Reading the interface of a minibinder against a DUF4426 protein

The binder covers a patch of the Lysobacter DUF4426 domain-containing protein where several strands lie beside a short helical stretch and its loops. The patch mixes nonpolar side chains with charged ones. The binder itself is a helical protein of 66 residues.

Target sequence: MTTHRRLLASMLCAGALLSGCGREASTPSPQGGHTASNEAVRVGDVVMNISAIQTDKLPAQIVQRYGAERNARTVLIVVATRFGEDAAATSVPLDKVQVVVTDLLGRKQEIAMREVRDGDSIDYVGTATVSPPDTLRFQVKASNSHGIYPAQFNRDFF

Starting binder sequence: SDEEIFQEAKDAYYELTGEDSEPVQNIATYFEFLYNMGKADKLKAFLDMSDEEKEEYINKLIEGNQ

The predicted pose of the binder on its target:
Amino acid sequence: MTTHRRLLASMLCAGALLSGCGREASTPSPQGGHTASNEAVRVGDVVMNISAIQTDKLPAQIVQRYGAERNARTVLIVVATRFGEDAAATSVPLDKVQVVVTDLLGRKQEIAMREVRDGDSIDYVGTATVSPPDTLRFQVKASNSHGIYPAQFNRDFF
Amino acid sequence: SDEEIFQEAKDAYYELTGEDSEPVQNIATYFEFLYNMGKADKLKAFLDMSDEEKEEYINKLIEGNQ
Repeated sequence: MTTHRRLLASMLCAGALLSGCGREASTPSPQGGHTASNEAVRVGDVVMNISAIQTDKLPAQIVQRYGAERNARTVLIVVATRFGEDAAATSVPLDKVQVVVTDLLGRKQEIAMREVRDGDSIDYVGTATVSPPDTLRFQVKASNSHGIYPAQFNRDFF
Repeated sequence: SDEEIFQEAKDAYYELTGEDSEPVQNIATYFEFLYNMGKADKLKAFLDMSDEEKEEYINKLIEGNQ
């Protein structure tokens, strides 16, 4: 709505919990239930965001745009890196994006990541297979001229 | 802020649809994805649409599901 509201949101994030992810509370976003959490890695002025979402939880047009099949057994993985703050932040490319996914049985998938551009946005996209209910561990290592962006997290799928 | 834009987009979306169906939940998940990936400009573009334009946008996303 206004610049004033952006300043208040920033002050709230800085004040209570030292959360660096651009949200208040230390808890991951719970909207959309257990399937909608996101991971963020900050290195200086650069933030890498990672989403992992079952494709049957997204509109079909969106899944098609990312070149995936829409079903409960496919997880769409999207990685994007932005430089700058808030409204001034811009997408930056990555030179390398490595994603390995491991299920509860220890079975590993090396995910083929490809670049998808939409206007000014640069996304790196791949798909993993899941047999719900299951938990997937994501190991991400990306790099560009600004640095190296490692991330590891788990997600439950139903 | 981007969080405020996200909440406004969710509120506007649910107000227009008025139901909690799977296609409606899928669009909410897509809006959360946009917010989490730093794409609040797309959420603001939705908010700037007229109510008729918003309904057309939503219907287009739902049509692809069925």

All structures and outcomes here are computed, so every statement about binding is a prediction drawn from a modeled interface, with no measurement behind it. Each candidate is made from the best design so far, called the parent, and compared with it. Target residues are labelled as such; all others belong to the binder.

Problem 1. K39 forms a salt bridge with target D123, L61 rests on target P59 and I62, and N65 hydrogen bonds to the backbone of target A60. How do K39A, L61N and N65S fare together?

Solution. The candidate ranks far worse and is dropped. The binder shifts, A39 and N61 only graze the target, and S65 has no lasting partner. Losing a charge pair, a nonpolar contact and a hydrogen bond at once probably explains the fall.

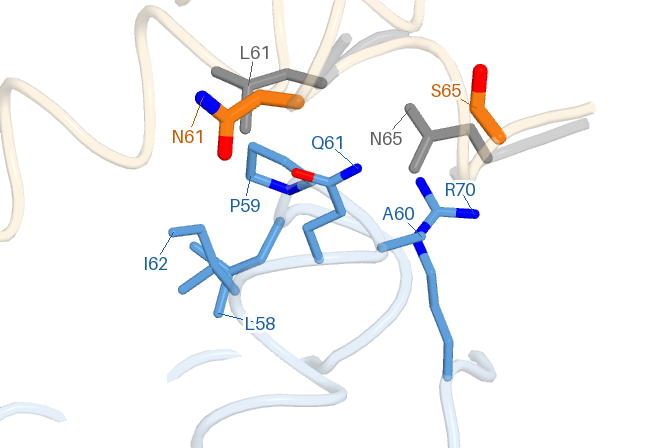
L61N and N65S near target P59, A60 and I62, with old side chains gray, new ones orange and target residues blue. These views use one predicted model apiece and draw its polar contacts as dashes; the discussion ignores those that don't recur across predictions.

Problem 2. D2 and E3 have no stable target contact, while the backbone of G38 hydrogen bonds to target R82. What follows from D2E, E3P and G38Y?

Solution. Predicted affinity is far lower, and the model cannot place the binder reliably. The loop may need glycine's flexibility, or proline may disturb the first helix.

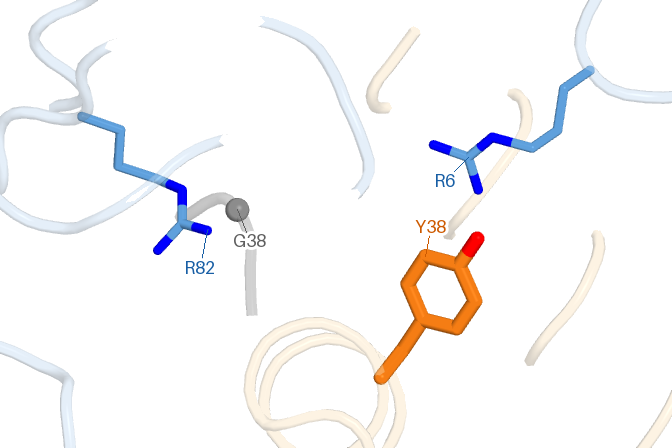
G38Y near target R6 and R82, with the candidate laid onto the parent's pose.

Problem 3. N26 lies against target K57, L58 and P59, T29 grazes target I53, K57 and L58, E32 grazes target A36, and K39 pairs with target D123. What do N26H, T29E, E32I and K39P do?

Solution. This candidate ranks far worse, with no trustworthy binding position. Proline cannot make the salt bridge and restricts the loop's backbone, though any of the changes could contribute.

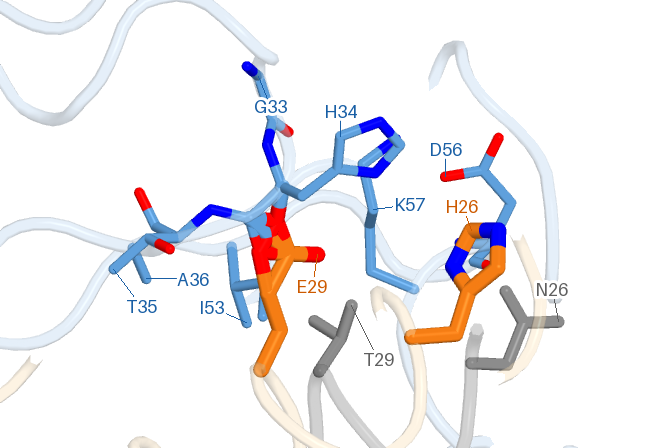
N26H and T29E near target I53, D56 and K57.

Problem 4. K10 and E19 make no steady target contact, I27 brushes target P59, and N65 bonds to the backbone of target A60. How does a candidate with K10L, E19P, I27V and N65T compare?

Solution. It ranks better and becomes the parent, carrying all four changes forward. T65 keeps the hydrogen bond, V27 still brushes target P59, and L10 and P19 find no partner. Elsewhere, T29 settles against target K57 and the backbone of E63 bonds to target Q61. A subtly closer fit may account for the gain, but no single change can be credited.

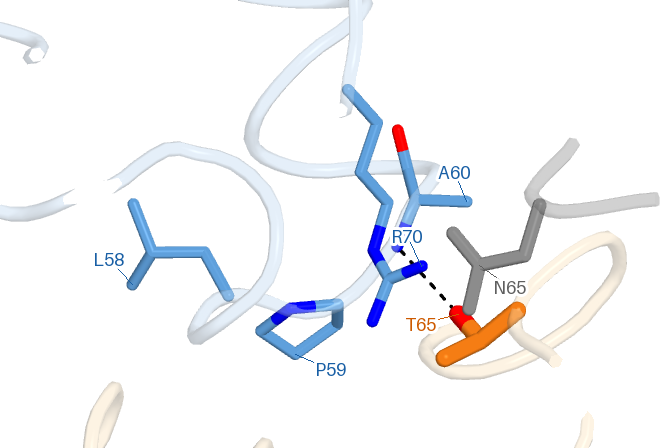
N65T beside target P59 and A60.

Problem 5. F33 sits on target S51, I53, Y66 and V78. K39 and K42 pair with target D123 and D118, respectively, and E15 has no steady partner. What is the effect of E15L, F33I, K39R and K42L?

Solution. Predicted affinity is lower, so the parent stays. In a shifted pose, I33 reaches only target I53, and both salt bridges are gone. R39 hydrogen bonds to target S121 but lies against the like-charged target R82. Isoleucine seems too small to replace the ring, and keeping a positive charge at 39 does not guarantee the same partner.

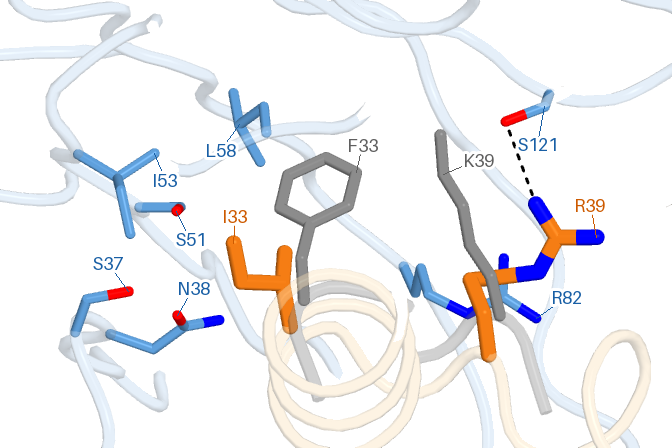
F33I and K39R with target S51, I53, R82 and S121.

Problem 6. N26 contacts target K57, L58 and P59, T29 contacts target T35, A36 and K57, and Y30 covers target P59 and I62. Y35 has no stable contact. Where do N26D, T29F, Y30F and Y35F leave the design?

Solution. It ranks worse, even though D26 adds a salt bridge to target R70, F30 keeps the packing and F35 meets target H34. F29 retains only target K57, losing threonine's hydrogen bond to target T35. The binder moves and F33 leaves target I53, which may outweigh the additions.

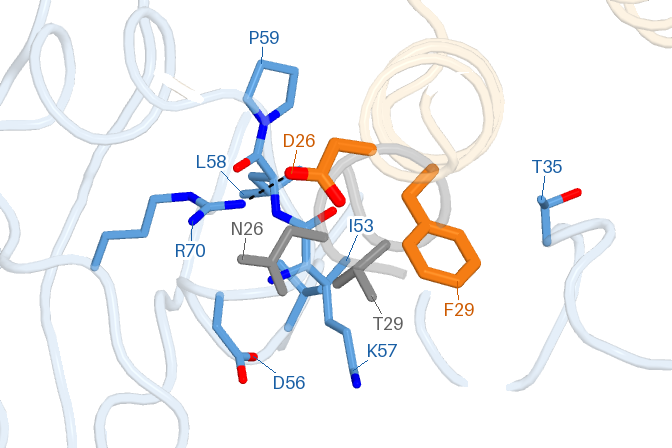
N26D and T29F near target T35, K57 and R70.

Problem 7. N36 bonds to the backbone of target A36 and leans on target N38, while L61 touches target I62. E4 and Y35 lack steady partners. What happens with E4D, Y35H, N36T and L61G?

Solution. Predicted affinity falls far below the parent's. T36 and G61 hardly reach the target, and as the pose shifts, E63 and T65 lose their hydrogen bonds. Glycine removes the nonpolar side chain and tends to loosen helices, which could unsettle this end of the binder.

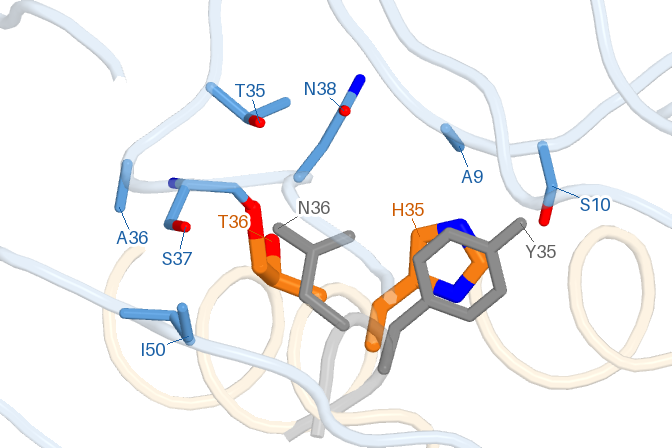
N36T and Y35H near target A36, S37 and N38.

Problem 8. M37 lies across target N49, I50, V78, V79 and A80, V27 brushes target P59, and E15 has no lasting contact. How do E15Q, V27L and M37L rank?

Solution. The candidate ranks worse. L27 packs against target P59, and L37 covers similar ground to methionine, trading target V79 for S51. However, the binder shifts, and E32 and E63 lose their contacts. Branched leucine may fit the strands less well than flexible methionine, though the contacts give no clear answer.

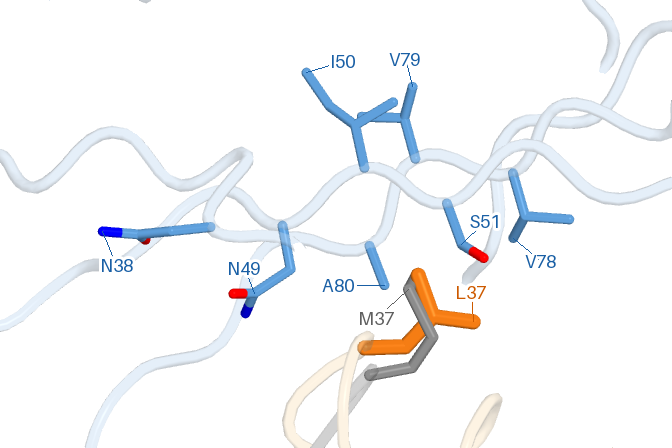
M37L against target N49, I50, S51, V78, V79 and A80.

Problem 9. D2 sits near the like-charged target D86, and E3 has no steady partner. N36 contacts target A36 and N38, and K39 pairs with target D123. What comes of D2V, E3T, N36Q and K39N?

Solution. Predicted affinity is lower, and the pose moves. V2 rests on target D86 without the charge repulsion, and Q36 preserves the backbone hydrogen bond. N39 bonds to target R82, which is probably a poor exchange for the salt bridge.

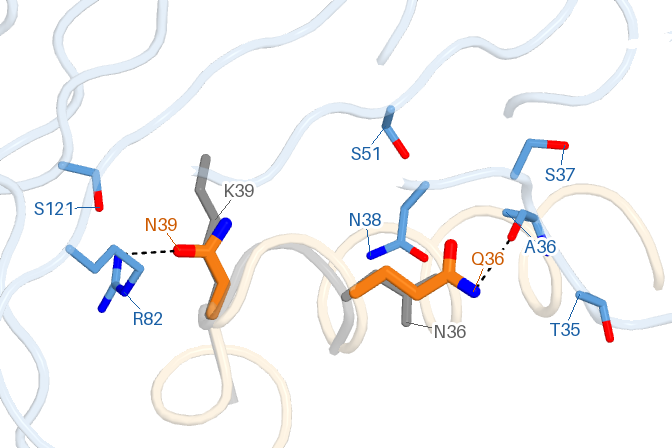
N36Q and K39N with target A36, N38 and R82.

Problem 10. N36 bonds to target A36, K39 pairs with target D123, and L61 rests on target I62. How does the design respond to N36G, K39L and L61R?

Solution. It ranks far worse. G36 and L39 make only glancing contact, and R61 brings a positive charge close to target R65. The binder shifts, and G38 loses its bond to target R82. Repulsion likely compounds the loss of the original contacts.

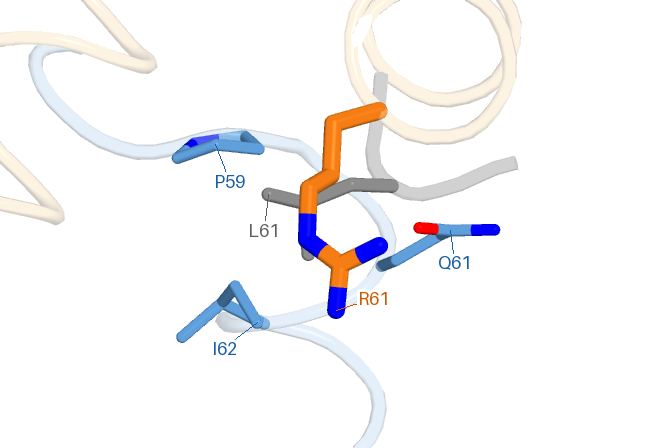
L61R near target P59, Q61 and I62.

Problem 11. Y30 covers target P59 and I62, E32 leans on target A36, and E4 has no stable contact. What do E4V, Y30L and E32D bring?

Solution. The result is lower predicted affinity. L30 keeps tyrosine's partners, but the shorter D32 only skims target S37. The pose shifts, and N26 gains a hydrogen bond to target R70. The smaller side chains may fill the interface less fully.

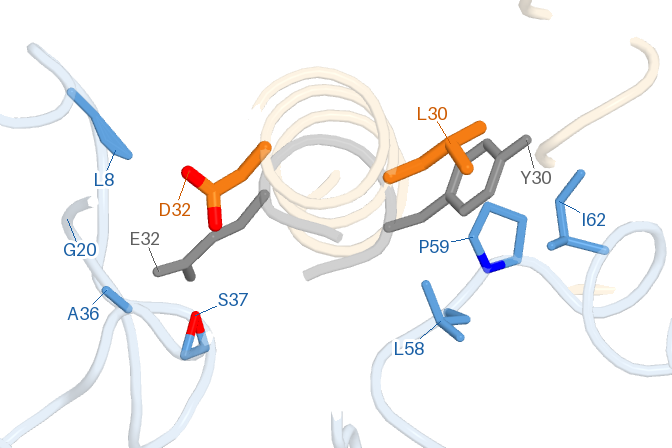
Y30L and E32D near target A36, S37, P59 and I62.

Problem 12. Y30 and L61 both touch target I62, with Y30 also on target P59. K39 pairs with target D123, and E3 has no steady partner. How do E3I, Y30K, K39F and L61Q fare?

Solution. The candidate ranks far worse, and no reliable complex emerges. Putting polar side chains on a nonpolar patch while removing a salt bridge is a plausible cause.

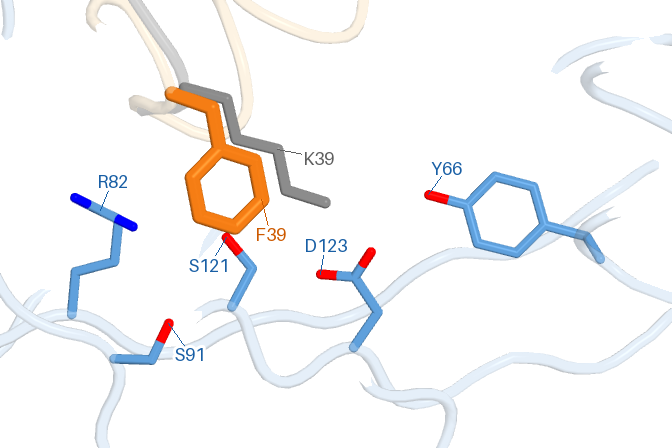
K39F near target R82 and D123, with the candidate laid onto the parent's pose.

Problem 13. D11 and K39 form salt bridges with target R6 and D123, respectively, and L61 touches target I62. What follows from D11S, K39L and L61F?

Solution. Predicted affinity is far lower. F61 packs on target P59 and I62, and L39 on target R82, but both salt bridges vanish. In the shifted pose, K42 also parts from target D118. The added nonpolar contact apparently cannot make up for the charge pairs.

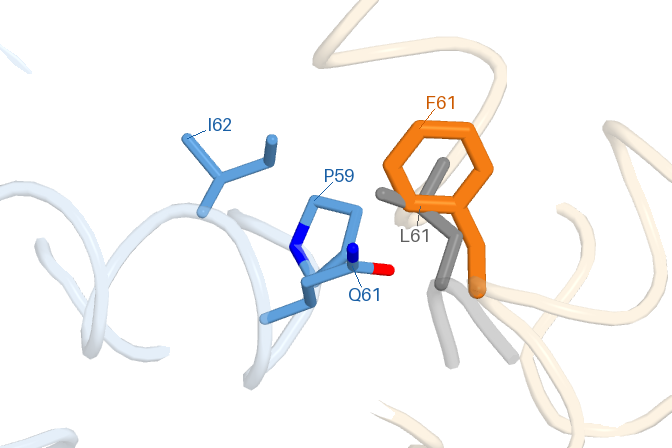
L61F beside target P59, Q61 and I62.

Problem 14. Y30 lies on target P59 and I62, the backbone of E63 bonds to target Q61, and E15 has no lasting contact. How do E15Q, Y30D and E63D compare with the parent?

Solution. They rank far worse. The binder moves, forming salt bridges from D30 to target R65 and from D41 to target R82, while D63 loses contact and N26 leaves target K57, L58 and P59. Aspartate probably cannot replace the nonpolar cover that tyrosine supplies.

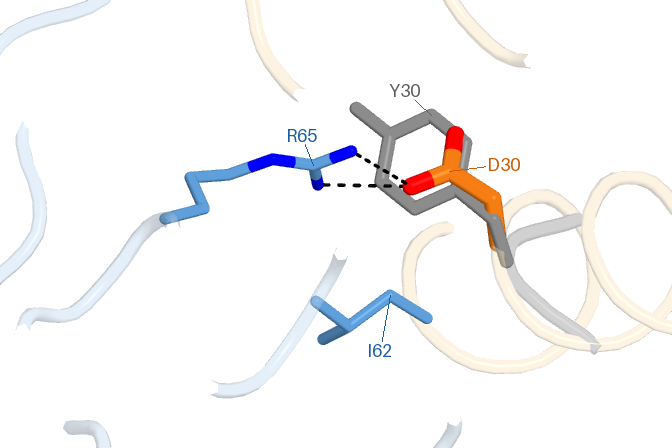
Y30D near target I62 and R65, with the parent laid onto the new pose.

Problem 15. D2 is close to target D86, Y30 covers target P59 and I62, and E63 bonds to target Q61. What is the effect of D2I, Y30M and E63Y?

Solution. Predicted affinity ends up far lower. M30 keeps the same partners and the backbone of I2 bonds to target D86, but Y63 has no stable contact. As the pose shifts, N36 slips off target N38 and T65 loses target A60. Those losses may matter more than anything at position 30.

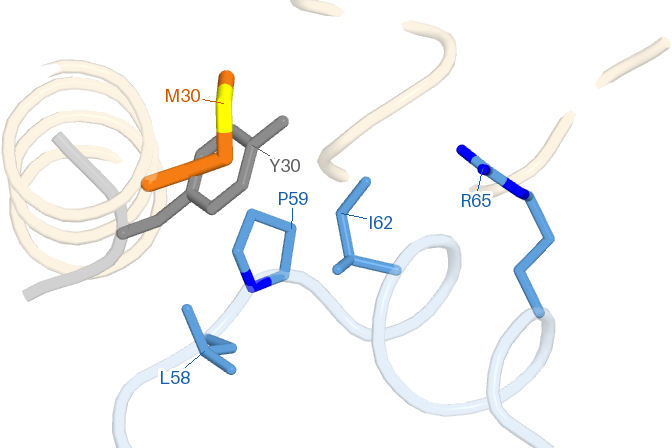
Y30M near target P59, I62 and R65.

Problem 16. D11 pairs with target R6, N36 contacts target A36 and N38, and L61 rests on target I62. What happens with D11Y, N36Y and L61W?

Solution. This candidate ranks far worse. Y11 has no partner, Y36 packs on target A36, S37 and N38 without the hydrogen bond, and W61 only grazes the target. The binder shifts and T65 loses its bond, suggesting that the large rings fit poorly.

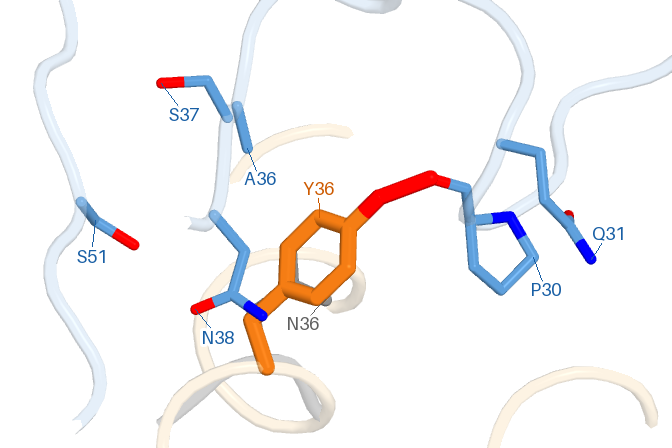
N36Y near target A36, S37 and N38, with the parent laid onto the new pose.

Problem 17. D2 lies near target D86, while E3 and F6 make no steady target contact. Where do D2N, E3Q and F6T leave the design?

Solution. Its predicted affinity is lower. N2 packs and bonds against target D86, and the shifted pose adds other polar contacts, although E32 leaves target A36. The contacts do not explain the decline; F6 might support the binder's own fold.

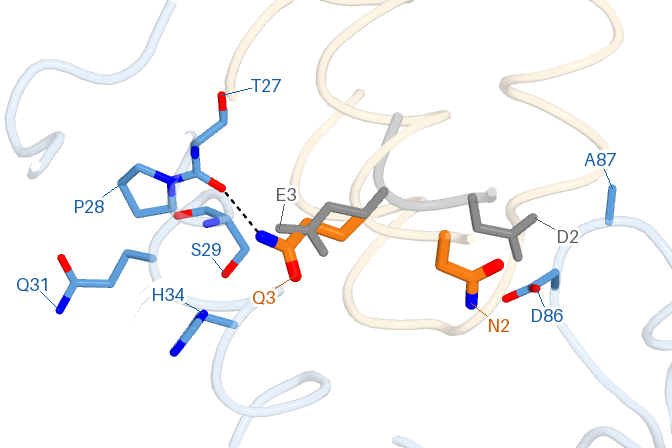
E3Q and D2N near target P28, Q31 and D86.

Problem 18. F33 sits on target S51, I53, Y66 and V78, and M37 spans target N49, I50 and V78 through A80. D11 pairs with target R6, and the binder's I62 has no steady partner. What do D11E, F33R, M37Y and I62V do?

Solution. The design ranks far worse, and its placement on the target is uncertain. A charge at 33 and a rigid ring at 37 probably suit this largely nonpolar strand surface badly.

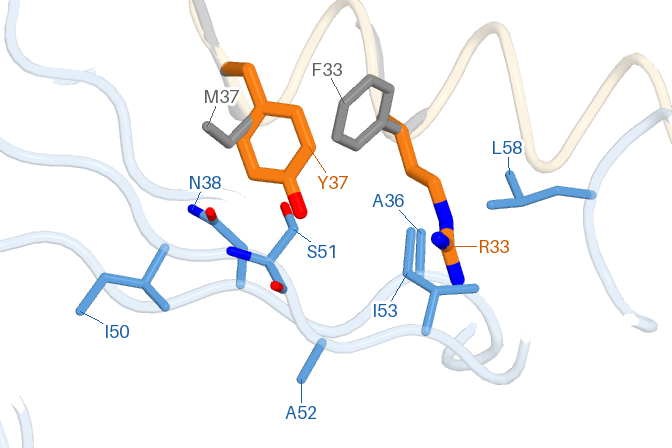
M37Y and F33R near target I50, S51 and I53, with the candidate laid onto the parent's pose.

Problem 19. Q7 brushes target R6 and Q31, while Y13 and K44 have no stable target contact. How do Q7R, Y13L and K44Q fare?

Solution. Predicted affinity is higher, and all three changes are kept. R7 just reaches target P28, and L13 and Q44 still have no partner. N26 gains a hydrogen bond to target R70, while E63 loses its bond to target Q61. The N26 bond also appears in candidates that rank worse, so these contacts do not explain the gain.

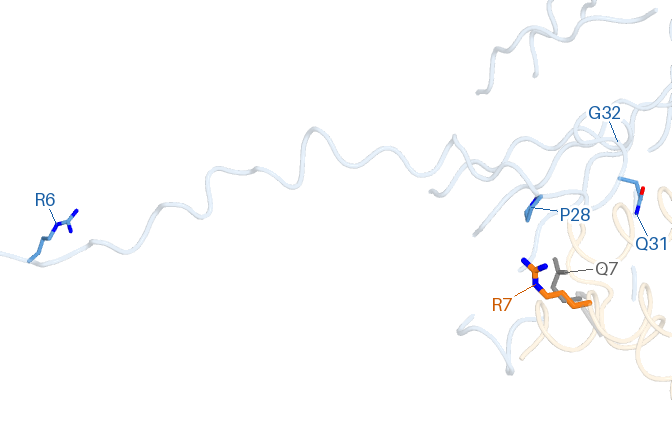
Q7R near target R6, P28 and Q31.

Candidate 19 is the best design overall. It carries Q7R, K10L, Y13L, E19P, I27V, K44Q and N65T, ranks far better than the start, and has a confidently predicted interface.

Final binder sequence: SDEEIFREALDALYELTGPDSEPVQNVATYFEFLYNMGKADKLQAFLDMSDEEKEEYINKLIEGTQ

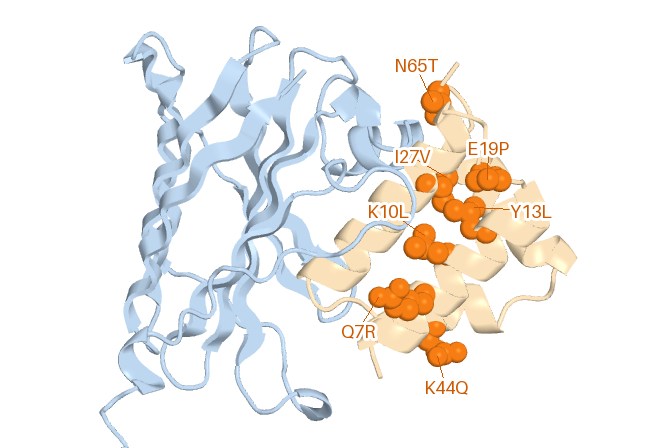
The final complex, with the target pale blue, the binder pale orange and side chains that differ from the start as orange spheres.

Every candidate combines changes, so the preferences at individual positions are inferences. The predictions favor a nonpolar center, with an aromatic F33 on target S51, I53, Y66 and V78 and a flexible M37 across the neighboring strands. They favor Y30 and L61 over target I62, where tyrosine also covers target P59 and, in the final model, hydrogen bonds to target R65.

Around that center, they favor lysines at 39 and 42 facing target D123 and D118, with glycine retained in the loop at 38. Compact polar side chains suit the rim: N26 by target K57 and R70, N36 against target N38, and T65 bonded to the backbone of target A60.

The predictions disfavor charges at 30, 33 or 61, large rings at 36, 37 or 61, and trading the lysine salt bridges for other contacts. New contacts that come with a displaced binder do not pay off here. The gains come with changes at the margins or away from the interface that leave its center intact.